A minibinder for the Brucella melitensis octanoyltransferase

The starting design was a 76-residue minibinder that could not be placed on its target with any confidence. That target was the BPL/LPL catalytic domain of the octanoyltransferase from Brucella melitensis biotype 1. All structures and binding outcomes here were computed, and none was measured.

Target sequence: GTASELVWLVEHPPLYTAGTSANAEDLLTPDRFPVFNTGRGGEYTYHGPGQRVAYVMLDLKRRREDVRAFVASLEQWIIETLAAFNIKGERREDRVGVWVVRPEKPRLADGSMCEDKIAAIGIRLRRWVSFHGIAINVEPDLSHYGGIVPCGISEHGVTSLVDLGLPVTMGDVDVALGKAFESVFGPRQ

Starting binder: QGTRFSFTPDSIVDAFRKNPKSKKAKEKLKKSLREGAKIIYDTLMKLPDGPKENEKILKNVIKFIDYQMELIAKAN

This is the structural model for those sequences.
Amino acid sequence: GTASELVWLVEHPPLYTAGTSANAEDLLTPDRFPVFNTGRGGEYTYHGPGQRVAYVMLDLKRRREDVRAFVASLEQWIIETLAAFNIKGERREDRVGVWVVRPEKPRLADGSMCEDKIAAIGIRLRRWVSFHGIAINVEPDLSHYGGIVPCGISEHGVTSLVDLGLPVTMGDVDVALGKAFESVFGPRQ
Amino acid sequence: QGTRFSFTPDSIVDAFRKNPKSKKAKEKLKKSLREGAKIIYDTLMKLPDGPKENEKILKNVIKFIDYQMELIAKAN
Repeated sequence: GTASELVWLVEHPPLYTAGTSANAEDLLTPDRFPVFNTGRGGEYTYHGPGQRVAYVMLDLKRRREDVRAFVASLEQWIIETLAAFNIKGERREDRVGVWVVRPEKPRLADGSMCEDKIAAIGIRLRRWVSFHGIAINVEPDLSHYGGIVPCGISEHGVTSLVDLGLPVTMGDVDVALGKAFESVFGPRQ
Repeated sequence: QGTRFSFTPDSIVDAFRKNPKSKKAKEKLKKSLREGAKIIYDTLMKLPDGPKENEKILKNVIKFIDYQMELIAKAN
């Protein structure tokens, strides 16, 4: 049989999650928020008010049985959502997620421009049905990321739509997410 | 046909964050969270090897929902 497909938009109270690749050393303040071990790929991340979480349950047998293509589609979905607000989100070959270049911030030690993560992707596939999903920073308290080393990286920061200076709401982002979903994945109910 | 979008309405979450005493907003949020959990459970149960192979994913989603419901209950 085939699975019903669902995108569930959620906003969590503050918490940390550990993915399957999480190292205990990357949890810097273990007492600050509840910590949940998960089955998703990746390391530690933060969820909290002002961050849009979308749990994505798609049946890749009905679409394309290709994990890399699916992750690329999730990245494209986020990139198109950000484009509605004139923010250029970018992919990187060496790190999953969606990134924004910060030319106004100091360059990294190797001379490259500072890049901040604005959205995280973490999934798990079971018989080609996806679970978990994406998280987009709209207006979270970014200081809460200080309790972890997100994705095991120390050279890159985090940002949000509001941190970038945009007066957007969670509802504005939800509308853009729905439209971009249809462009990338096909019609909603 | 098409992908179902279900969500905790922003107005419920915003009302809870702005007006923590709102009983109506708290109850709508609880209902939305329970409906989301049921949809996830029903989807997992349709998979042929469902509960045992997907149990960790389900347990983690339920834990997040239980945490949210506990905070709503404690908020007054």

Each trial altered the best binder so far, called the working design, and was compared with it.

Trial 1. The binder bearing p.Phe64Met was predicted to stick far better than the starting design. A credible pose emerged, with Met64 on the binder's third helix against target His12, Leu15, Thr17 and Phe36. That patch probably accommodated a flexible chain more easily than a rigid ring. The swap was kept.

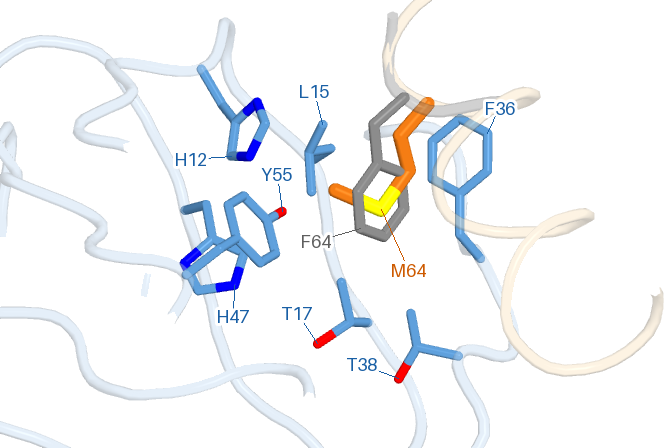
The p.Phe64Met swap, with the old side chain gray, the new one orange, and target residues including His12, Leu15, Thr17 and Phe36 blue. Here and below, any dashes link polar atoms that lie close in one sampled model; the text goes by what most predictions agree on, which may be fewer bonds.

Trial 2. The p.Arg4Lys/p.Phe7Lys variant gained slightly in predicted affinity. Binder Lys4 preserved the strand's backbone hydrogen bonds to target Glu5 and Val7. In the following loop, where phenylalanine had only grazed the surface, Lys7 lay against target Leu9 and formed a salt bridge with Asp174, though close to the like-charged Arg52. Both swaps were carried forward, their separate contributions unknown.

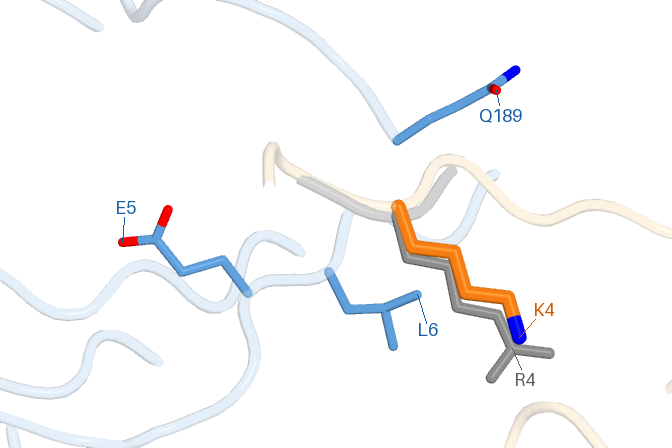
The p.Arg4Lys swap beside target Glu5, Leu6 and Gln189.

Trial 3. Predicted affinity for the p.Lys46Ser/p.Gln68Ser variant fell steeply. Binder position 46 hardly engaged the target either way. Ser68 retained the glutamine's contacts with target His12 and Pro13 but lacked its hydrogen bond to the Glu11 backbone. The shorter reach was a plausible cause, though the paired swaps left that unproven. Neither was kept.

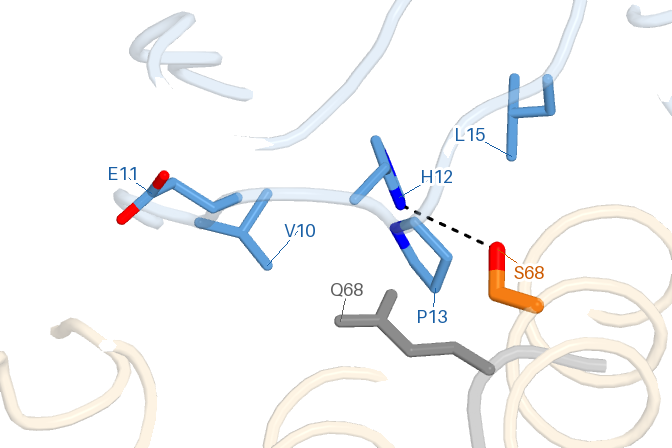
The p.Gln68Ser swap with target Glu11, His12 and Pro13.

Trial 4. The p.Gln68Leu variant looked like a far worse binder in the prediction and was dropped. No reliable pose remained. Leucine cannot make the hydrogen bonds that glutamine had offered target Glu11 and His12, suggesting that this spot needed a polar tip as well as reach.

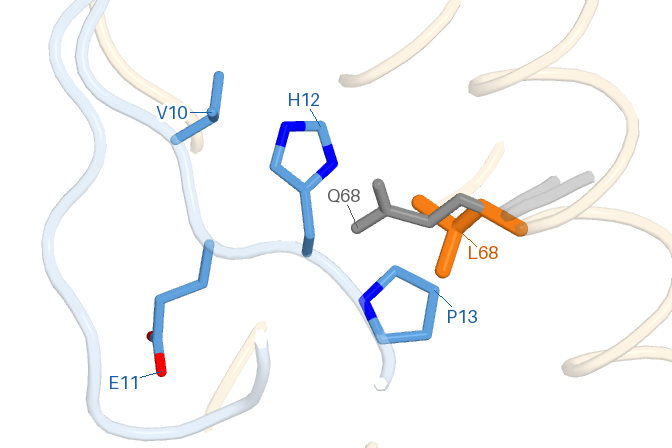
The p.Gln68Leu swap with target Val10, Glu11, His12 and Pro13.

Trial 5. The binder bearing p.Thr3Val was predicted to hold the target far more weakly and was set aside. Valine preserved the backbone bonds and packing and added a contact with target Leu58, but trading hydroxyl for methyl removed hydrogen bonds to target Glu5 and Arg63. Leaving both charged groups without that partner may have been costly.

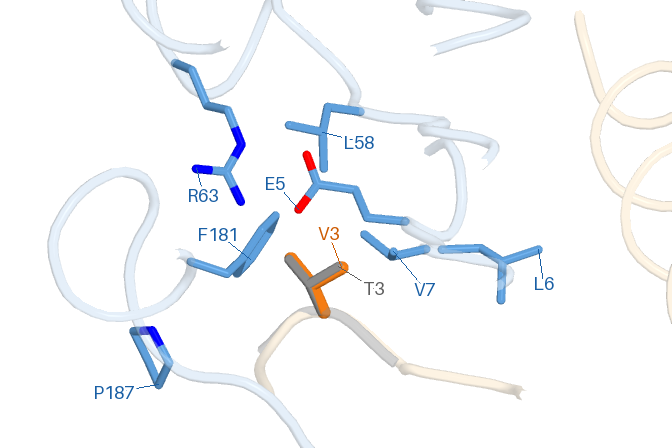
The p.Thr3Val swap among target Glu5, Leu58, Arg63 and Phe181.

Trial 6. The p.Asn54Leu variant lost a great deal of predicted affinity and was discarded. Asparagine had only brushed target Arg126, whereas leucine packed against both Arg126 and Phe131. Elsewhere, binder Ile40 left target Tyr55 and binder Leu47 left Arg126. The interface may have shifted, but the contacts did not clearly explain so large a loss.

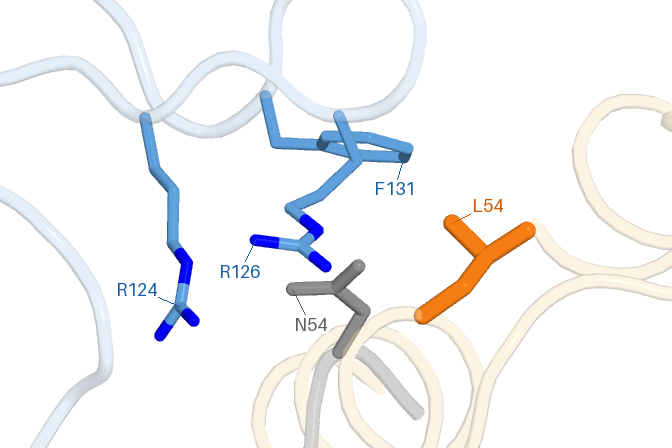
The p.Asn54Leu swap near target Arg124, Arg126 and Phe131.

Trial 7. Predicted affinity for the p.Pro51Asp/p.Ile57Asp variant went up. Binder Asp51 replaced a loop proline with no lasting contact and formed a salt bridge with target Arg126. On the third helix, isoleucine had simply leaned on target Arg124; Asp57 also reached target Phe131 and hydrogen-bonded to His132 and the Gly39 backbone. Carboxylates seemed to suit this arginine-rich surface, although neither swap could be credited alone. Both entered the working design.

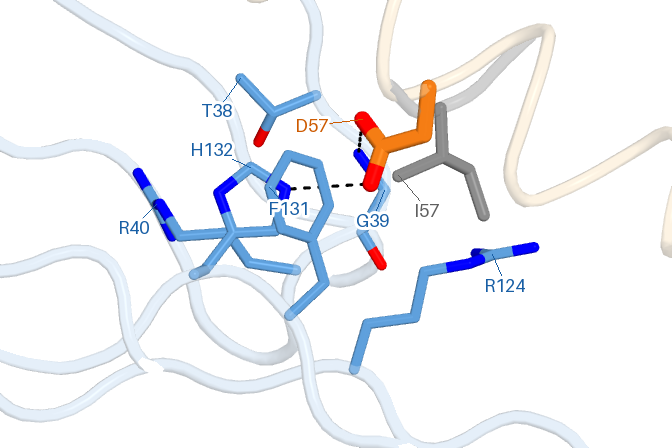
The p.Ile57Asp swap among target Gly39, Arg124, Phe131 and His132.

Trial 8. The p.Phe5Tyr variant looked neither better nor worse in predicted binding. The ring still lay against target Val7, Gly178, Phe181 and Arg188 and now met Leu9, but its hydroxyl gained no hydrogen bond to the target. The binder kept Phe5.

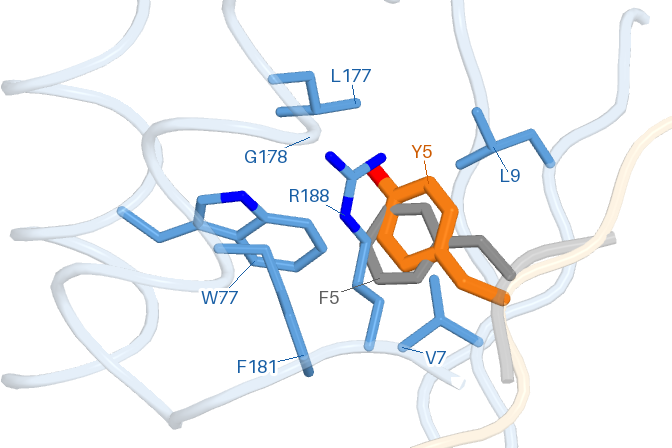
The p.Phe5Tyr swap with target Val7, Leu9, Phe181 and Arg188.

Trial 9. The binder bearing p.Lys7Arg was expected to stick about as well as the working design. Arginine reproduced the packing on target Leu9 and the salt bridge to Asp174, so either positive side chain appeared to serve. Lysine stayed.

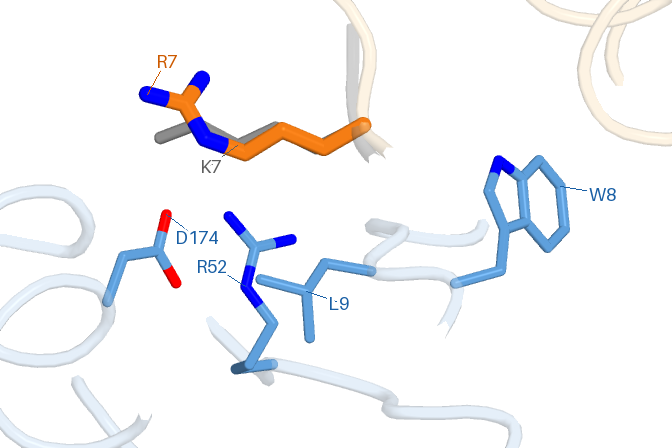
The p.Lys7Arg swap near target Leu9, Arg52 and Asp174.

Trial 10. The p.Phe5Glu variant roughly kept its predicted affinity. Glutamate gave up the ring's packing on target Val7, Gly178 and Phe181 and paired with Arg188. The salt bridge may have offset the lost hydrophobic contact, or this side chain may have mattered little. The swap was not adopted.

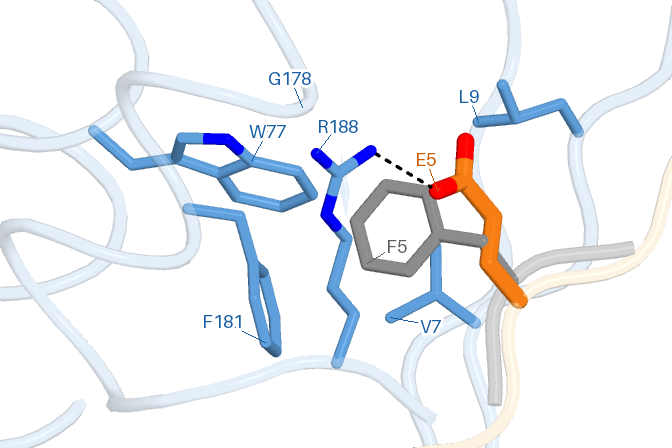
The p.Phe5Glu swap with target Val7, Gly178, Phe181 and Arg188.

Trial 11. Predicted affinity for the p.Lys46Tyr variant stayed about the same. Lysine, on the binder's second helix, had skimmed target Ala3, and tyrosine merely skimmed Gly1 through Ala3. This peripheral site apparently offered a ring little to grip, and lysine remained.

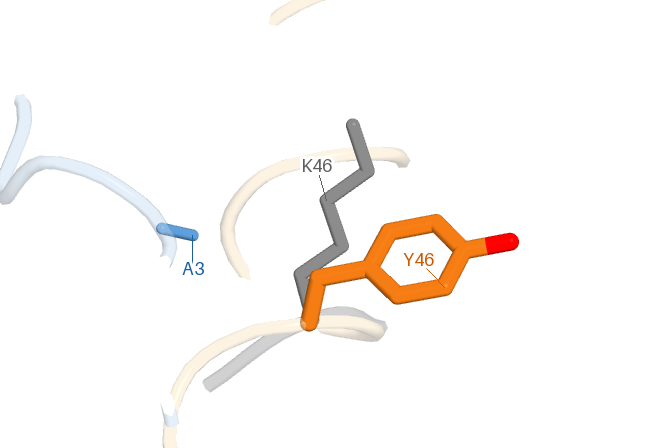
The p.Lys46Tyr swap beside target Ala3.

Trial 12. The p.Leu47Tyr variant was modelled as binding about as well as the working design. Tyrosine retained contacts with target Ala3 and Val129, reached Asp59, and hydrogen-bonded to Arg62 and the Ser4 backbone. Losses elsewhere, including binder Leu44 against target Met57, perhaps cancelled these additions. Leucine was retained.

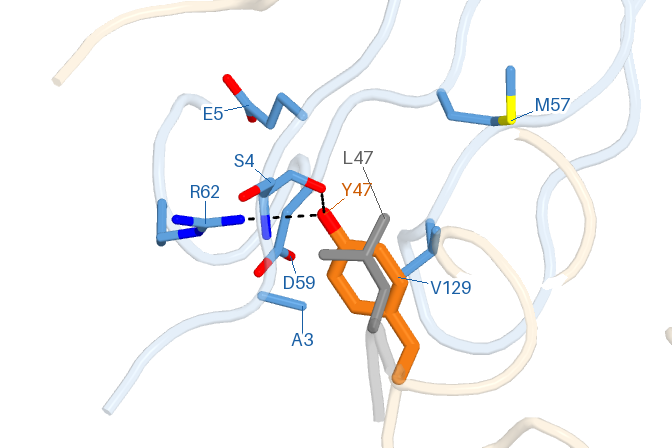
The p.Leu47Tyr swap among target Ser4, Asp59, Arg62 and Val129.

Trial 13. The binder bearing p.Arg17Tyr/p.Asp51Glu was predicted to stick slightly less well. Binder Arg17 had formed a salt bridge with target Glu11, and binder Asp51 with target Arg126; neither replacement held a stable contact. Charge alone did not preserve the latter bridge, though the cost could not be assigned to either swap. Both were dropped.

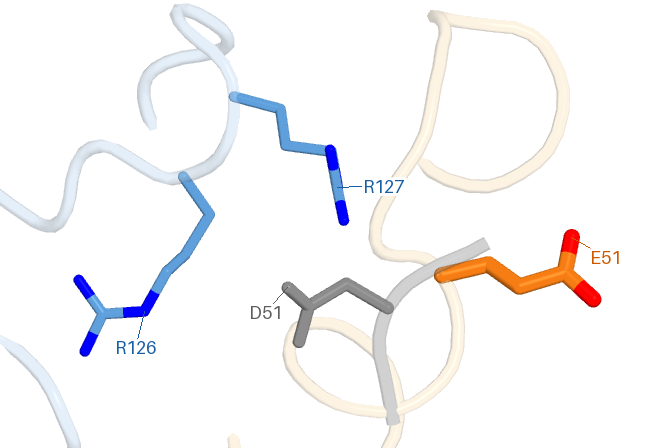
The p.Asp51Glu swap beside target Arg126 and Arg127.

Trial 14. The p.Met64Gln variant more or less held its computed affinity. Glutamine still touched target Leu15 and Phe36 while losing His12 and Thr17. A polar chain of similar length was tolerated, hinting that shape mattered more here than hydrophobicity. Methionine stayed.

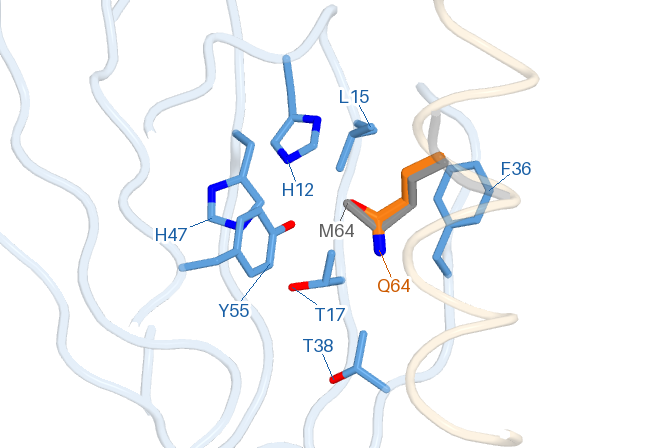
The p.Met64Gln swap among target His12, Leu15, Thr17 and Phe36.

Trial 15. Predicted affinity for the p.Ile39Val/p.Met64Ile variant was essentially unchanged. The binder's smaller Val39 still reached target Leu6, while its Ile64 kept target His12 and Phe36 but lost Leu15 and Thr17. In this pairing, even a branched chain making only part of methionine's contacts seemed sufficient. Neither swap was taken forward.

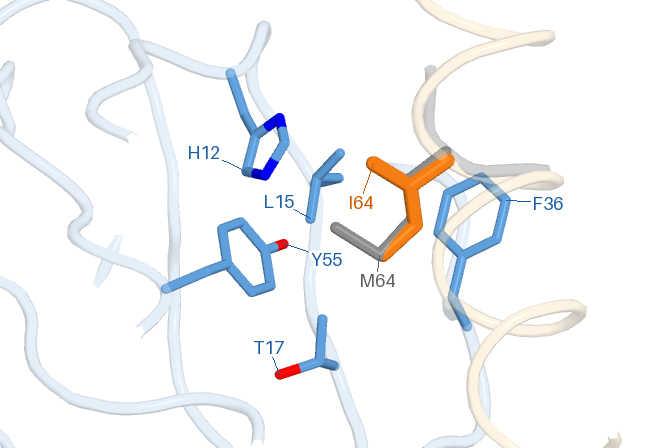
The p.Met64Ile swap with target His12, Leu15, Thr17 and Phe36.

Trial 16. The p.Thr3Ile/p.Glu53Trp variant looked level with the working design in predicted binding and was not kept. Like valine earlier, binder Ile3 lost the side-chain hydrogen bonds to target Glu5 and Arg63. Binder Trp53, replacing a loosely engaged glutamate, spread across target Arg124, Arg126, Val129, Ser130 and Phe131. That packing may have repaid a loss at position 3, but neither swap was tested alone.

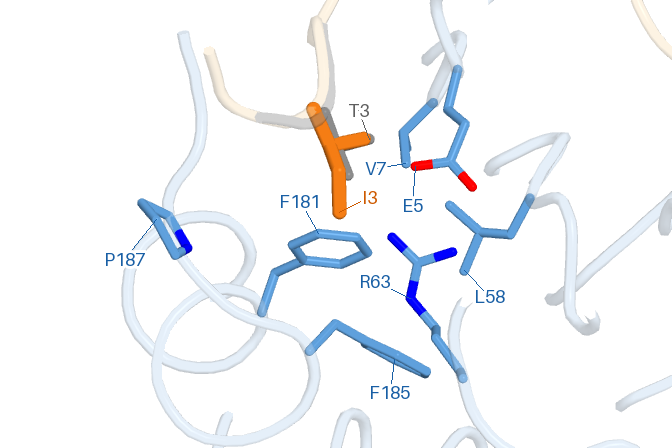
The p.Thr3Ile swap among target Glu5, Leu58, Arg63 and Phe181.

Trial 17. The binder bearing p.Pro48Ser was predicted to stick better than the working design. At the end of the second helix, proline had made no persistent contact, whereas serine settled against target Val129. Binder Ile40, Leu47 and Leu58 also gained packing on target Leu6, Met57 and Phe131, respectively, although some other contacts lapsed. Removing proline's backbone constraint may have let the helices seat better. The swap was kept.

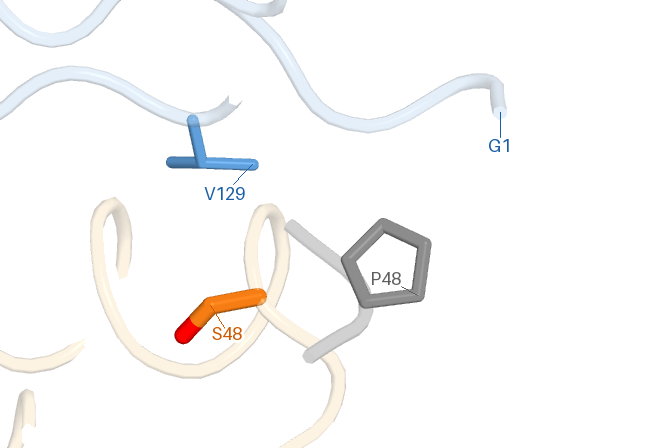
The p.Pro48Ser swap with target Gly1 and Val129.

Trial 18. The p.Lys7Arg/p.Leu47Asp variant kept about the same predicted affinity. Binder Arg7 again mimicked lysine. Binder Asp47 retained target Val129 but exchanged Ala3 and Met57 for Ser4. Nearby, target Arg127 switched its salt bridge from binder Asp51 to Asp49, suggesting an adaptable edge to the interface. Neither swap was adopted.

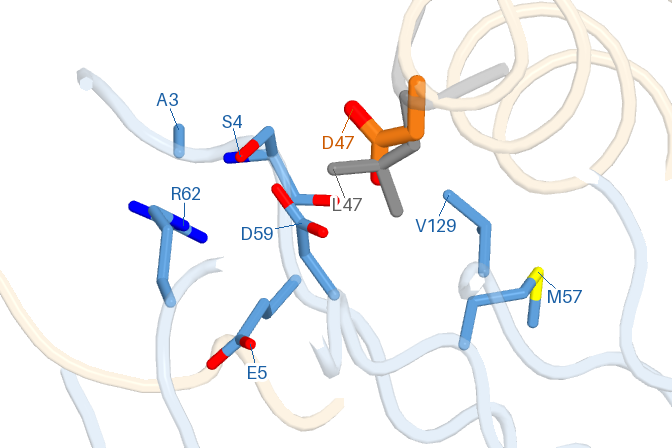
The p.Leu47Asp swap among target Ala3, Ser4, Met57 and Val129.

The best design came from trial 17 and carried p.Arg4Lys/p.Phe7Lys/p.Pro48Ser/p.Pro51Asp/p.Ile57Asp/p.Phe64Met. It had a confidently modelled interface and was predicted to bind far better than the start.

Final binder: QGTKFSKTPDSIVDAFRKNPKSKKAKEKLKKSLREGAKIIYDTLMKLSDGDKENEKDLKNVIKMIDYQMELIAKAN

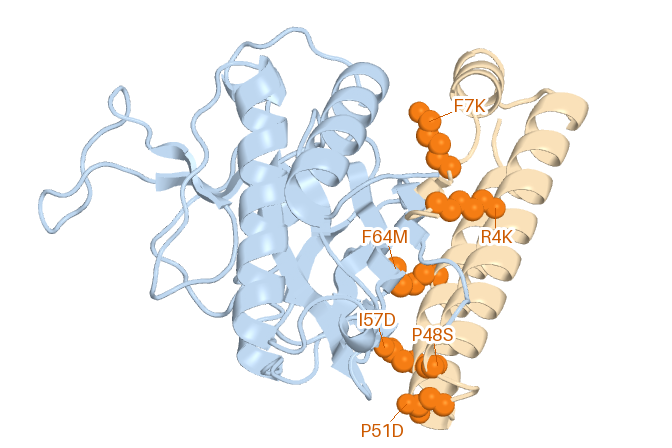
The whole final complex, with the target pale blue, the binder pale orange, and side chains that differ from the start as orange spheres.

The predictions favored a binder that paired its short strand, residues 4 to 6, with the backbone of target Glu5, Val7 and Leu9, and laid hydrophobic helix faces over target Leu6, Trp8, Met57 and Phe131. They preferred a threonine hydroxyl at binder position 3 and a long, polar glutamine at 68, reaching the target's Glu11 backbone. Binder position 64 suited a medium-sized, nonaromatic side chain such as methionine. Near target Arg124, Arg126, Arg127 and His132, they favored the binder's Asp51 and Asp57 as a pair, along with serine rather than proline at 48. Either lysine or arginine served at binder position 7, facing target Asp174.

The choices to avoid, by these predictions, were phenylalanine at 64, leucine at 68 or 54, and valine at 3, with serine at 68 also suspect. Binder positions 5, 46 and 47 tolerated quite different side chains, and extra contacts there brought no predicted gain in affinity.